# Designing a nanobody against arsenate reductase

The target is arsenate reductase, an enzyme that converts arsenate to arsenite. The site spans two helices and their neighboring loops.

Target sequence: MVVIHHNPDCGTSRNVLNIIKAAGYTPTVIEYLKEGWTKAQLLALFAATNLTPKTALRVSKSPAQELGLLSEDVTEETILEAMLEYPILVNRPIVCSEKGVKLCRPSETVLDLLEKWPEDEFYKEDGERVITTA

Starting nanobody: EVQVVESGGGLVQPGGSLRLSCAASGFPSTYSTAKMAWYRQAPGNQHERVAIIYWSGTTKYPDSVKGRFTISRDNAKNTGYLQMNSLKSEDTAVYYCARRLLDLNTPESYIYWGQGTQVTVSS

A model of the two together, with the target as the first chain:
């Protein structure tokens, strides 16, 4: 069973979803920008990925700077509260499988979560080749 | 429909204090204030930011006012404040409040300015 926290507007997230499908899985797709996060959900995901709110923070193309979240004096709890209000602040995609939970950046790191891999060469949307041999 | 209105300016002697207010109204419920700043402009000068407060609570001040000015906010009243202490003649300016709002549903942001309030420090 594979779960992806997906942003369809993000190339990395789309590439990860496509790798999972090419490997023969039918993933559960959670569009977190529409559904939002709960505090319990984020705490569980961060524990499983060994991330903190600060290390999971999406800086590029997010309101992180505008909200003052990049300052050295900002606490992890403040960043977490911001993530509950602004779901885009959580970096993507976070993928769950029987093998673990990872923030899959770059996209090919999702292969570490899969028991079976795509059999042939896989190409990202920009044409970059993904090596899929086990 | 969004309005930002400054108040609290006036004439004060050197060493005195003033508290400026920045009231905001007409915001759609999907907007959140990402940051609020106070700027000032004296005749012949460029705008100078004298205080900023971010959603996170972080504040910053230039050296010219650090220790004398304090920015704060009351989110329940949708109002921000600038406490100005130990005022000097060089603090004489029109003071403007600026707010940057984020739309929770889109990547859009908007900046709104008030009309300004005059502060005059003179003996």

All structures and changes in binding here come from computation, not measurement. Numbering runs sequentially along each chain rather than following an antibody scheme. Each variant is built from and compared with the best design so far, initially the starting nanobody.

## The patch around target Leu67

Binder Ala34 rests against target Glu66. Does A34Y reduce binding? Yes, predicted binding falls sharply. No reliable pose emerges, perhaps because the ring cannot fit where a methyl group sat.

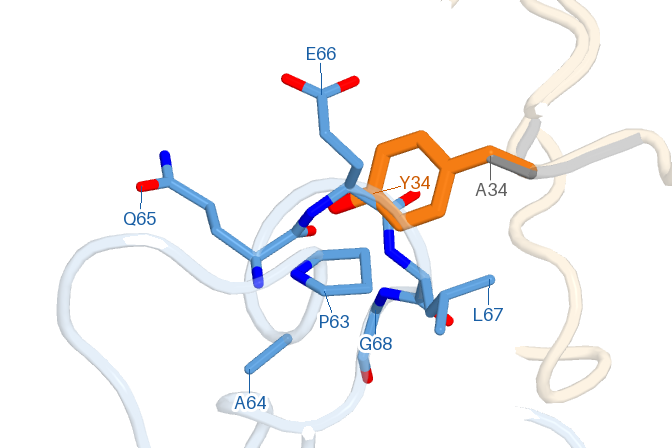
A34Y is overlaid on the earlier pose near target Glu66, with the old side chain gray, the new one orange and target residues blue. Each close-up shows one of several predicted models, with close polar atoms joined by dashes; the text follows the consensus of the predictions, so the two can differ.

Binder Ser32 hydrogen-bonds to target Glu85 and Tyr86, Trp55 touches target Leu67 and Ala82, and Leu102 meets target Pro63, Leu67 and Tyr86. What do S32I, W55E and L102Y together do to affinity? They greatly lower it in the prediction. The binder's placement becomes uncertain, and no single edit can be blamed.

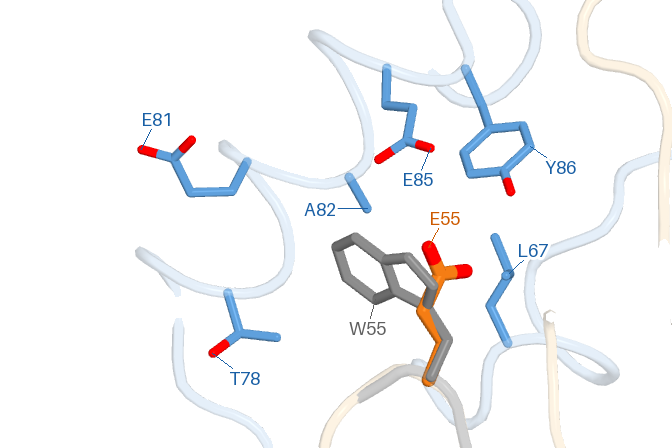
W55E is overlaid on the earlier pose near target Leu67 and Ala82.

Suppose W55F alone shrinks the ring lying on target Leu67 and Ala82. Is that an upgrade? No, a large predicted downgrade. There is no dependable pose, but phenylalanine may cover too little of this nonpolar patch.

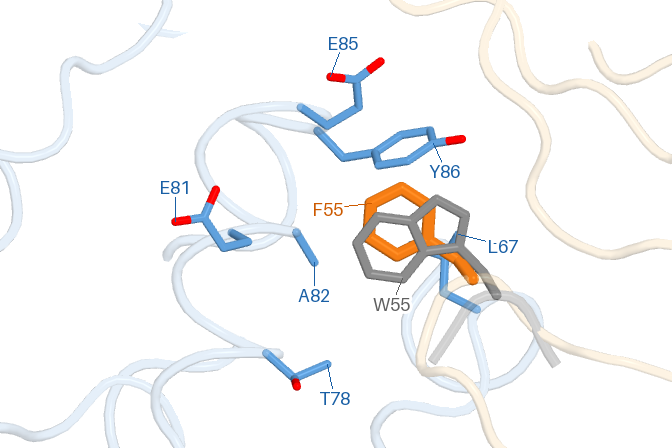
W55F is shown with target Leu67 and Ala82.

Does L102V, shortening the leucine against target Pro63, Leu67 and Tyr86, reduce binding? Yes, modelled binding drops steeply. The pose is unresolved; valine possibly cannot reach across that surface.

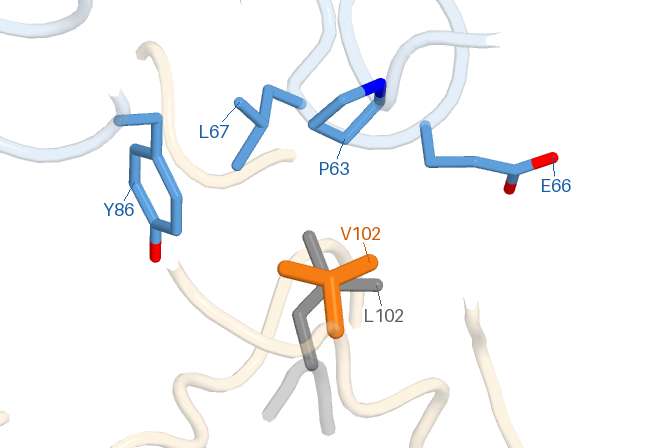
L102V is shown with target Pro63, Leu67 and Tyr86.

Binder Tyr54 lies over target Leu67 and Gly68. What does Y54H do to affinity? It lowers predicted affinity severely. No clear arrangement emerges, though a smaller, more polar ring might pack less well.

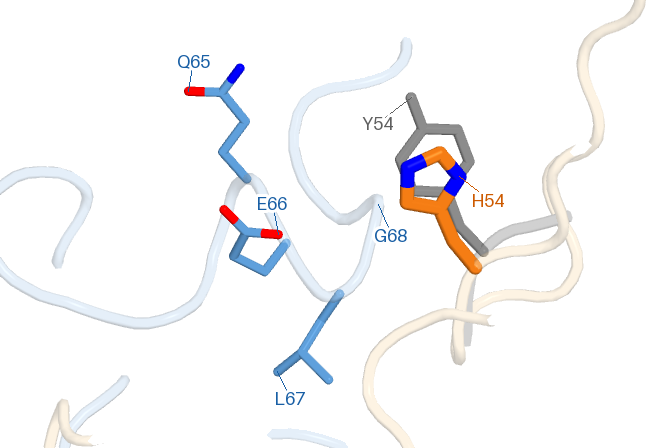
Y54H is shown with target Leu67 and Gly68.

Suppose L102T replaces the leucine touching target Pro63, Leu67 and Tyr86. Would binding benefit? No, this is a major computed downgrade. The placement is unreliable, and threonine may share valine's short reach while adding unhelpful polarity.

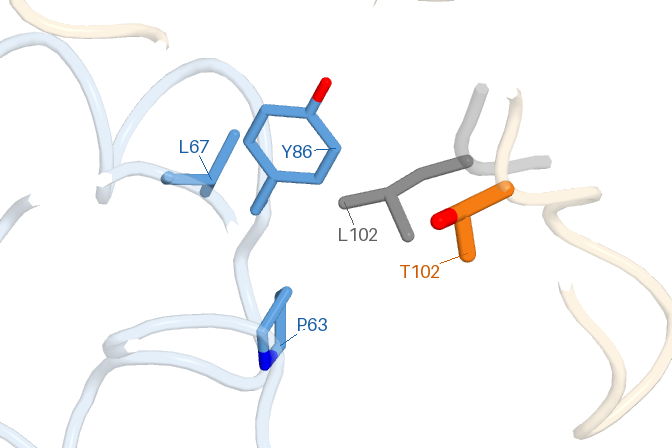
L102T is overlaid on the earlier pose near target Pro63, Leu67 and Tyr86.

Binder Trp55 and Leu102 both contact target Leu67, while Leu104 touches target Tyr86. Does combining W55F, L102V and L104R reduce binding? Yes, the predicted loss is large. No pose can be trusted, and since the first two edits each hurt alone, little can be said about L104R.

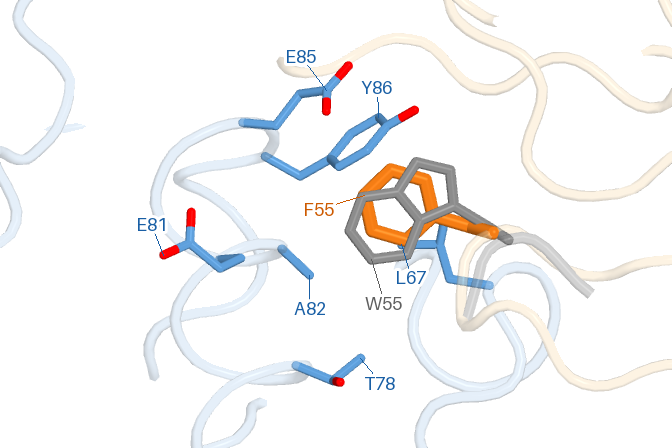
W55F from this combination is shown with target Leu67 and Ala82.

## Target Glu66 and the edges of the site

What does A34E, replacing the alanine against target Glu66, do to affinity? Computed affinity falls heavily. The complex is poorly defined. Charge repulsion is plausible, but tyrosine also fares badly here, suggesting limited room.

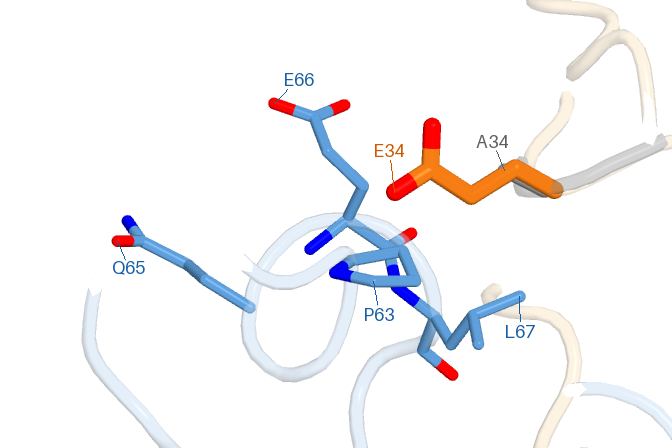
A34E is overlaid on the earlier pose near target Glu66.

Binder Ser32 hydrogen-bonds to target Glu85 and Tyr86. Binder Tyr54 covers target Leu67 and Gly68, whose backbone hydrogen-bonds with binder Ser56. Would swapping in S32G, Y54K and S56V be an upgrade? No, a steep predicted downgrade. Without a credible pose, contacts cannot explain which edit matters.

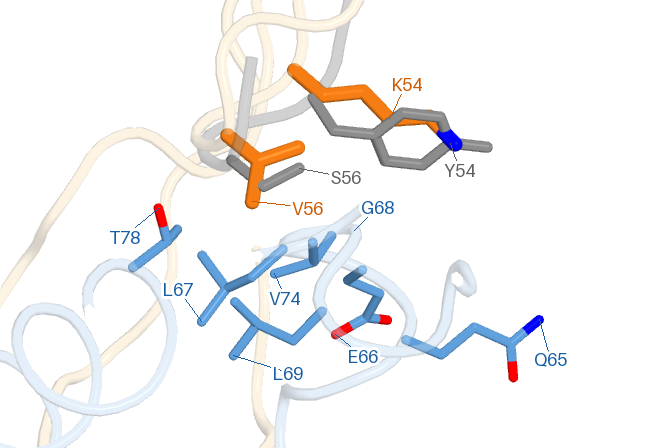
S56V and Y54K are shown with target Leu67 and Gly68.

Binder Lys35 forms a salt bridge with target Glu66. Does K35N reduce binding? No, it greatly increases predicted binding, and the edit is carried forward. Asn35 hydrogen-bonds to the backbone of Glu66, while binder Tyr54 and Arg100 gain packing against that residue. The shorter side chain may let the loops settle closer, outweighing a salt bridge that competes with water.

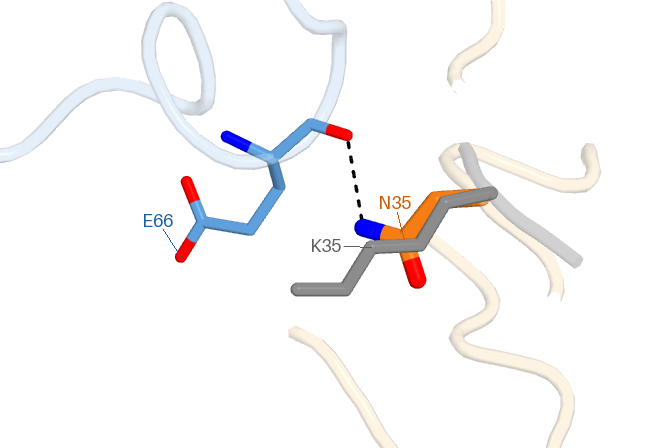
K35N is shown with target Glu66.

In the best design so far, Thr58 touches target Ser71, Leu104 touches target Tyr86, and Asn105 makes no lasting contact. What do T58I, L104K and N105S do to affinity? They raise predicted affinity, and all three are kept.

Binder Ile58 spans target Ser71, Asp73 and Val74. Binder Lys104 lies against target Glu85 and Tyr86 and forms a salt bridge with the glutamate. Binder Ser105 remains unengaged, and Trp55 loses a contact with target Leu69. Broader packing and the charge pair may both help, but their shares cannot be separated.

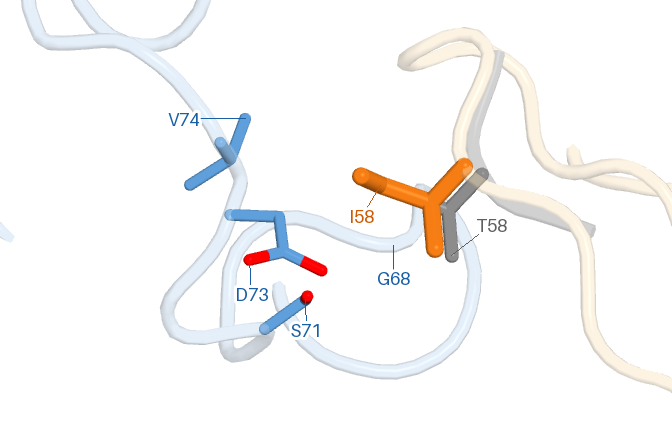
T58I is shown with target Ser71, Asp73 and Val74.

## The CDR2 and CDR3 contacts

Suppose L102K puts a charge where leucine meets target Pro63, Leu67 and Tyr86. Is that an upgrade? No, a predicted downgrade. The lysine still touches Pro63 and Tyr86 but loses Leu67, suggesting that its long hydrocarbon stem only partly replaces leucine's branched tip.

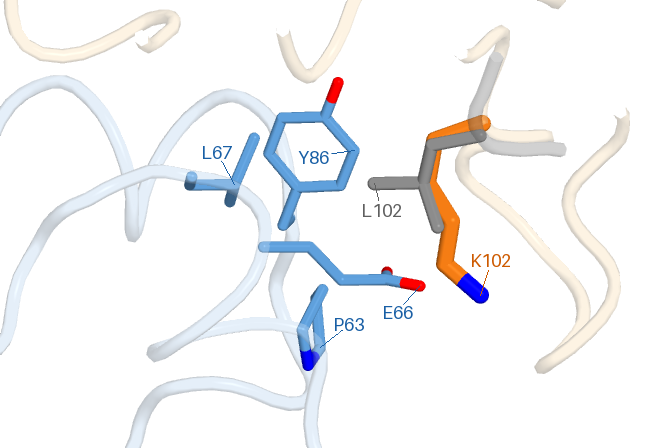
L102K is shown with target Pro63, Leu67 and Tyr86.

Binder Ser56 hydrogen-bonds to the target backbone at Leu67 and Gly68. Does S56R reduce binding? Yes, modelled binding is far weaker. Arginine trades those bonds for a salt bridge with target Glu81. Binder Ile58 leaves target Ser71 and Asp73, while Ala34 gains target Leu67. The bulky side chain probably shifts the binder out of its close fit.

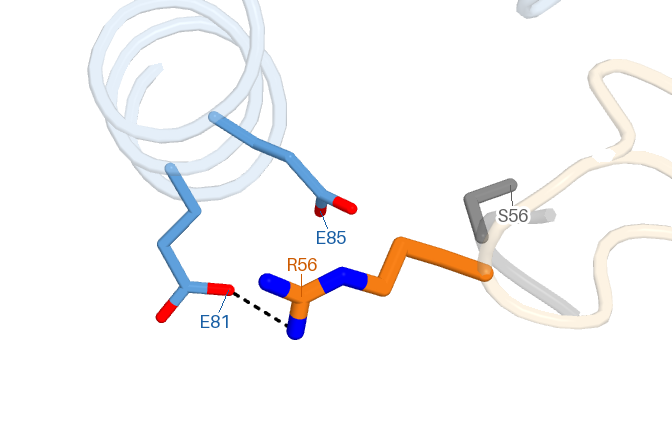
S56R is shown near target Glu81 and Glu85, with the old binder overlaid on the new pose.

Binder Trp55 now contacts target Leu67, Glu81 and Ala82, and binder Ser56 and Leu102 also engage Leu67. What do W55Y, S56N and L102V do to affinity? They lower it sharply in the prediction.

Binder Tyr55 touches target Leu67, Ala82 and Tyr86 and hydrogen-bonds to Glu85. However, Asn56 exchanges the backbone bonds for contact with target Thr78, and Val102 loses target Leu67. Binder Ala34 picks up that leucine, while Ile58 leaves target Ser71. The new contacts apparently cannot repay the combined losses.

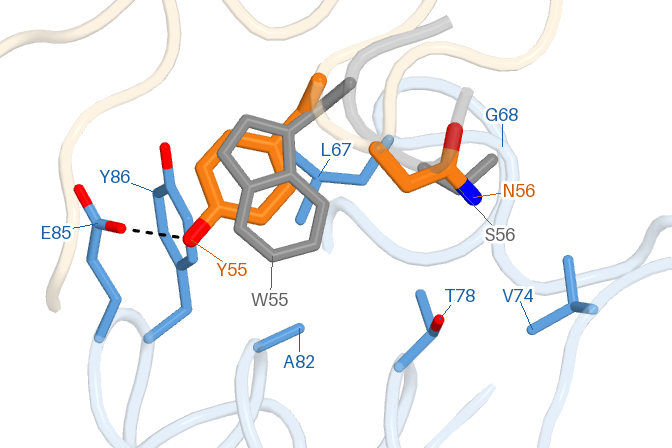
W55Y and S56N are shown with target Leu67, Thr78 and Glu85.

Binder Asn35 bonds to target Glu66's backbone, Trp55 covers target Leu67, Glu81 and Ala82, and Ile58 meets target Ser71, Asp73 and Val74. Would N35Y, W55F and I58R make an upgrade? No, a large computed downgrade.

Binder Tyr35 rests on target Glu66, Phe55 touches target Leu67, Leu69 and Ala82, and Arg58 hydrogen-bonds to target Ser71 and pairs with Asp73. Binder Ala34 and Ser109 also gain contacts. Yet the unedited Ser56 loses its bonds to the target backbone, which may outweigh these additions.

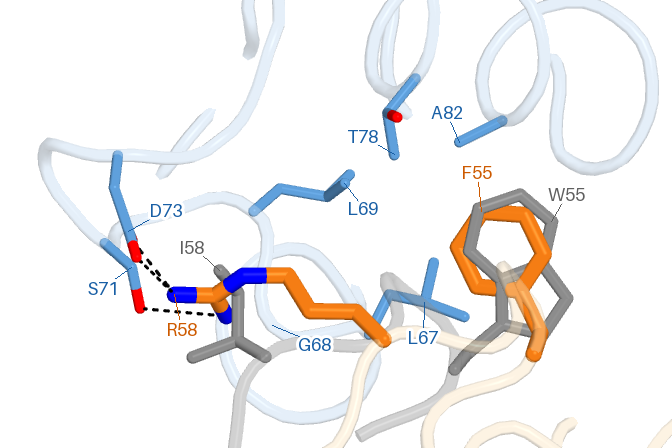
W55F and I58R are shown with target Leu67, Ser71 and Asp73.

Binder Tyr54 lies across target Glu66, Leu67 and Gly68. Does Y54K reduce binding? Yes, predicted binding drops greatly. Lysine retains Leu67 and Gly68 and hydrogen-bonds to target Gln65's backbone, but loses Glu66, while binder Ile58 loses target Asp73. As with histidine, the likely shortfall is tyrosine's broad packing surface.

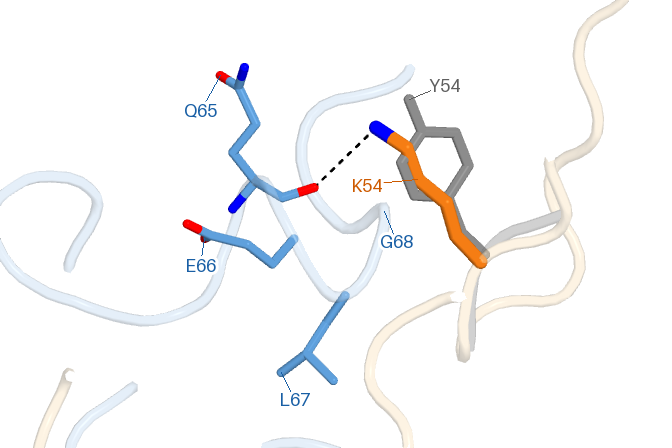
Y54K is shown with target Gln65, Glu66, Leu67 and Gly68.

Binder Lys104 pairs with target Glu85 and touches Tyr86. What does K104R do to affinity? Nothing meaningful: predicted affinity holds steady, and lysine stays. Arginine preserves the packing and salt bridge, so either long, positive side chain seems suitable.

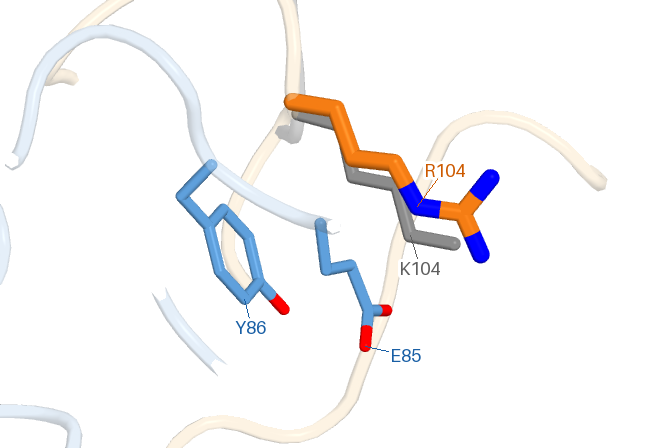
K104R is shown with target Glu85 and Tyr86.

Suppose W55V removes the rings covering target Leu67, Glu81 and Ala82. Is that an upgrade? No, a severe predicted downgrade. Valine only grazes Leu67, and binder Ser56 loses its bonds to the target backbone. Tryptophan may therefore both cover the patch and position its neighbor.

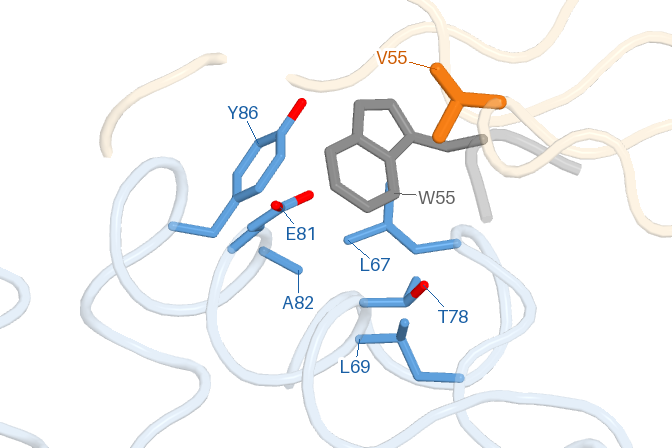
W55V is shown with target Leu67, Glu81 and Ala82.

## The whole interface

The best design overall carries K35N, T58I, L104K and N105S. It is predicted to bind far better than the start, with a confidently modelled interface.

Final sequence: EVQVVESGGGLVQPGGSLRLSCAASGFPSTYSTANMAWYRQAPGNQHERVAIIYWSGITKYPDSVKGRFTISRDNAKNTGYLQMNSLKSEDTAVYYCARRLLDKSTPESYIYWGQGTQVTVSS

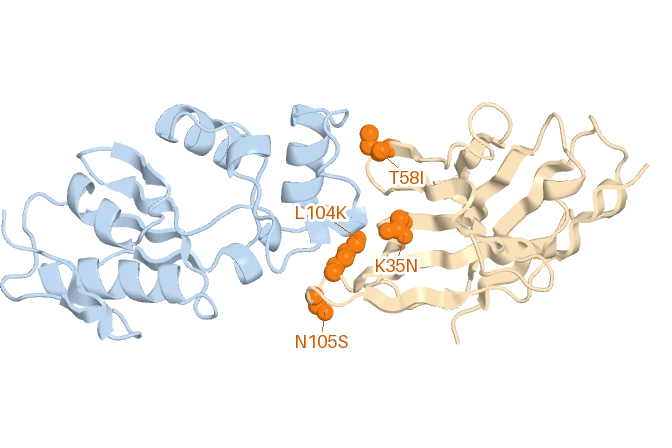
The final complex shows the target in pale blue, the binder in pale orange and side chains differing from the start as orange spheres.

The predictions favor a binder that surrounds target Leu67 with broad aromatic side chains at Tyr54 and Trp55 and a nonpolar one at Leu102. Small polar residues, Asn35 and Ser56, hydrogen-bond to the target backbone, and binder position 34 does best kept small. At the edges, they favor isoleucine at binder position 58 and lysine or arginine at 104, facing target Glu85, although those gains appear only in combination.

They disfavor shrinking binder positions 54, 55 or 102, charging 102, or enlarging 34 or 56. A salt bridge appears to be a poor trade here whenever it costs close packing or hydrogen bonds to the target backbone.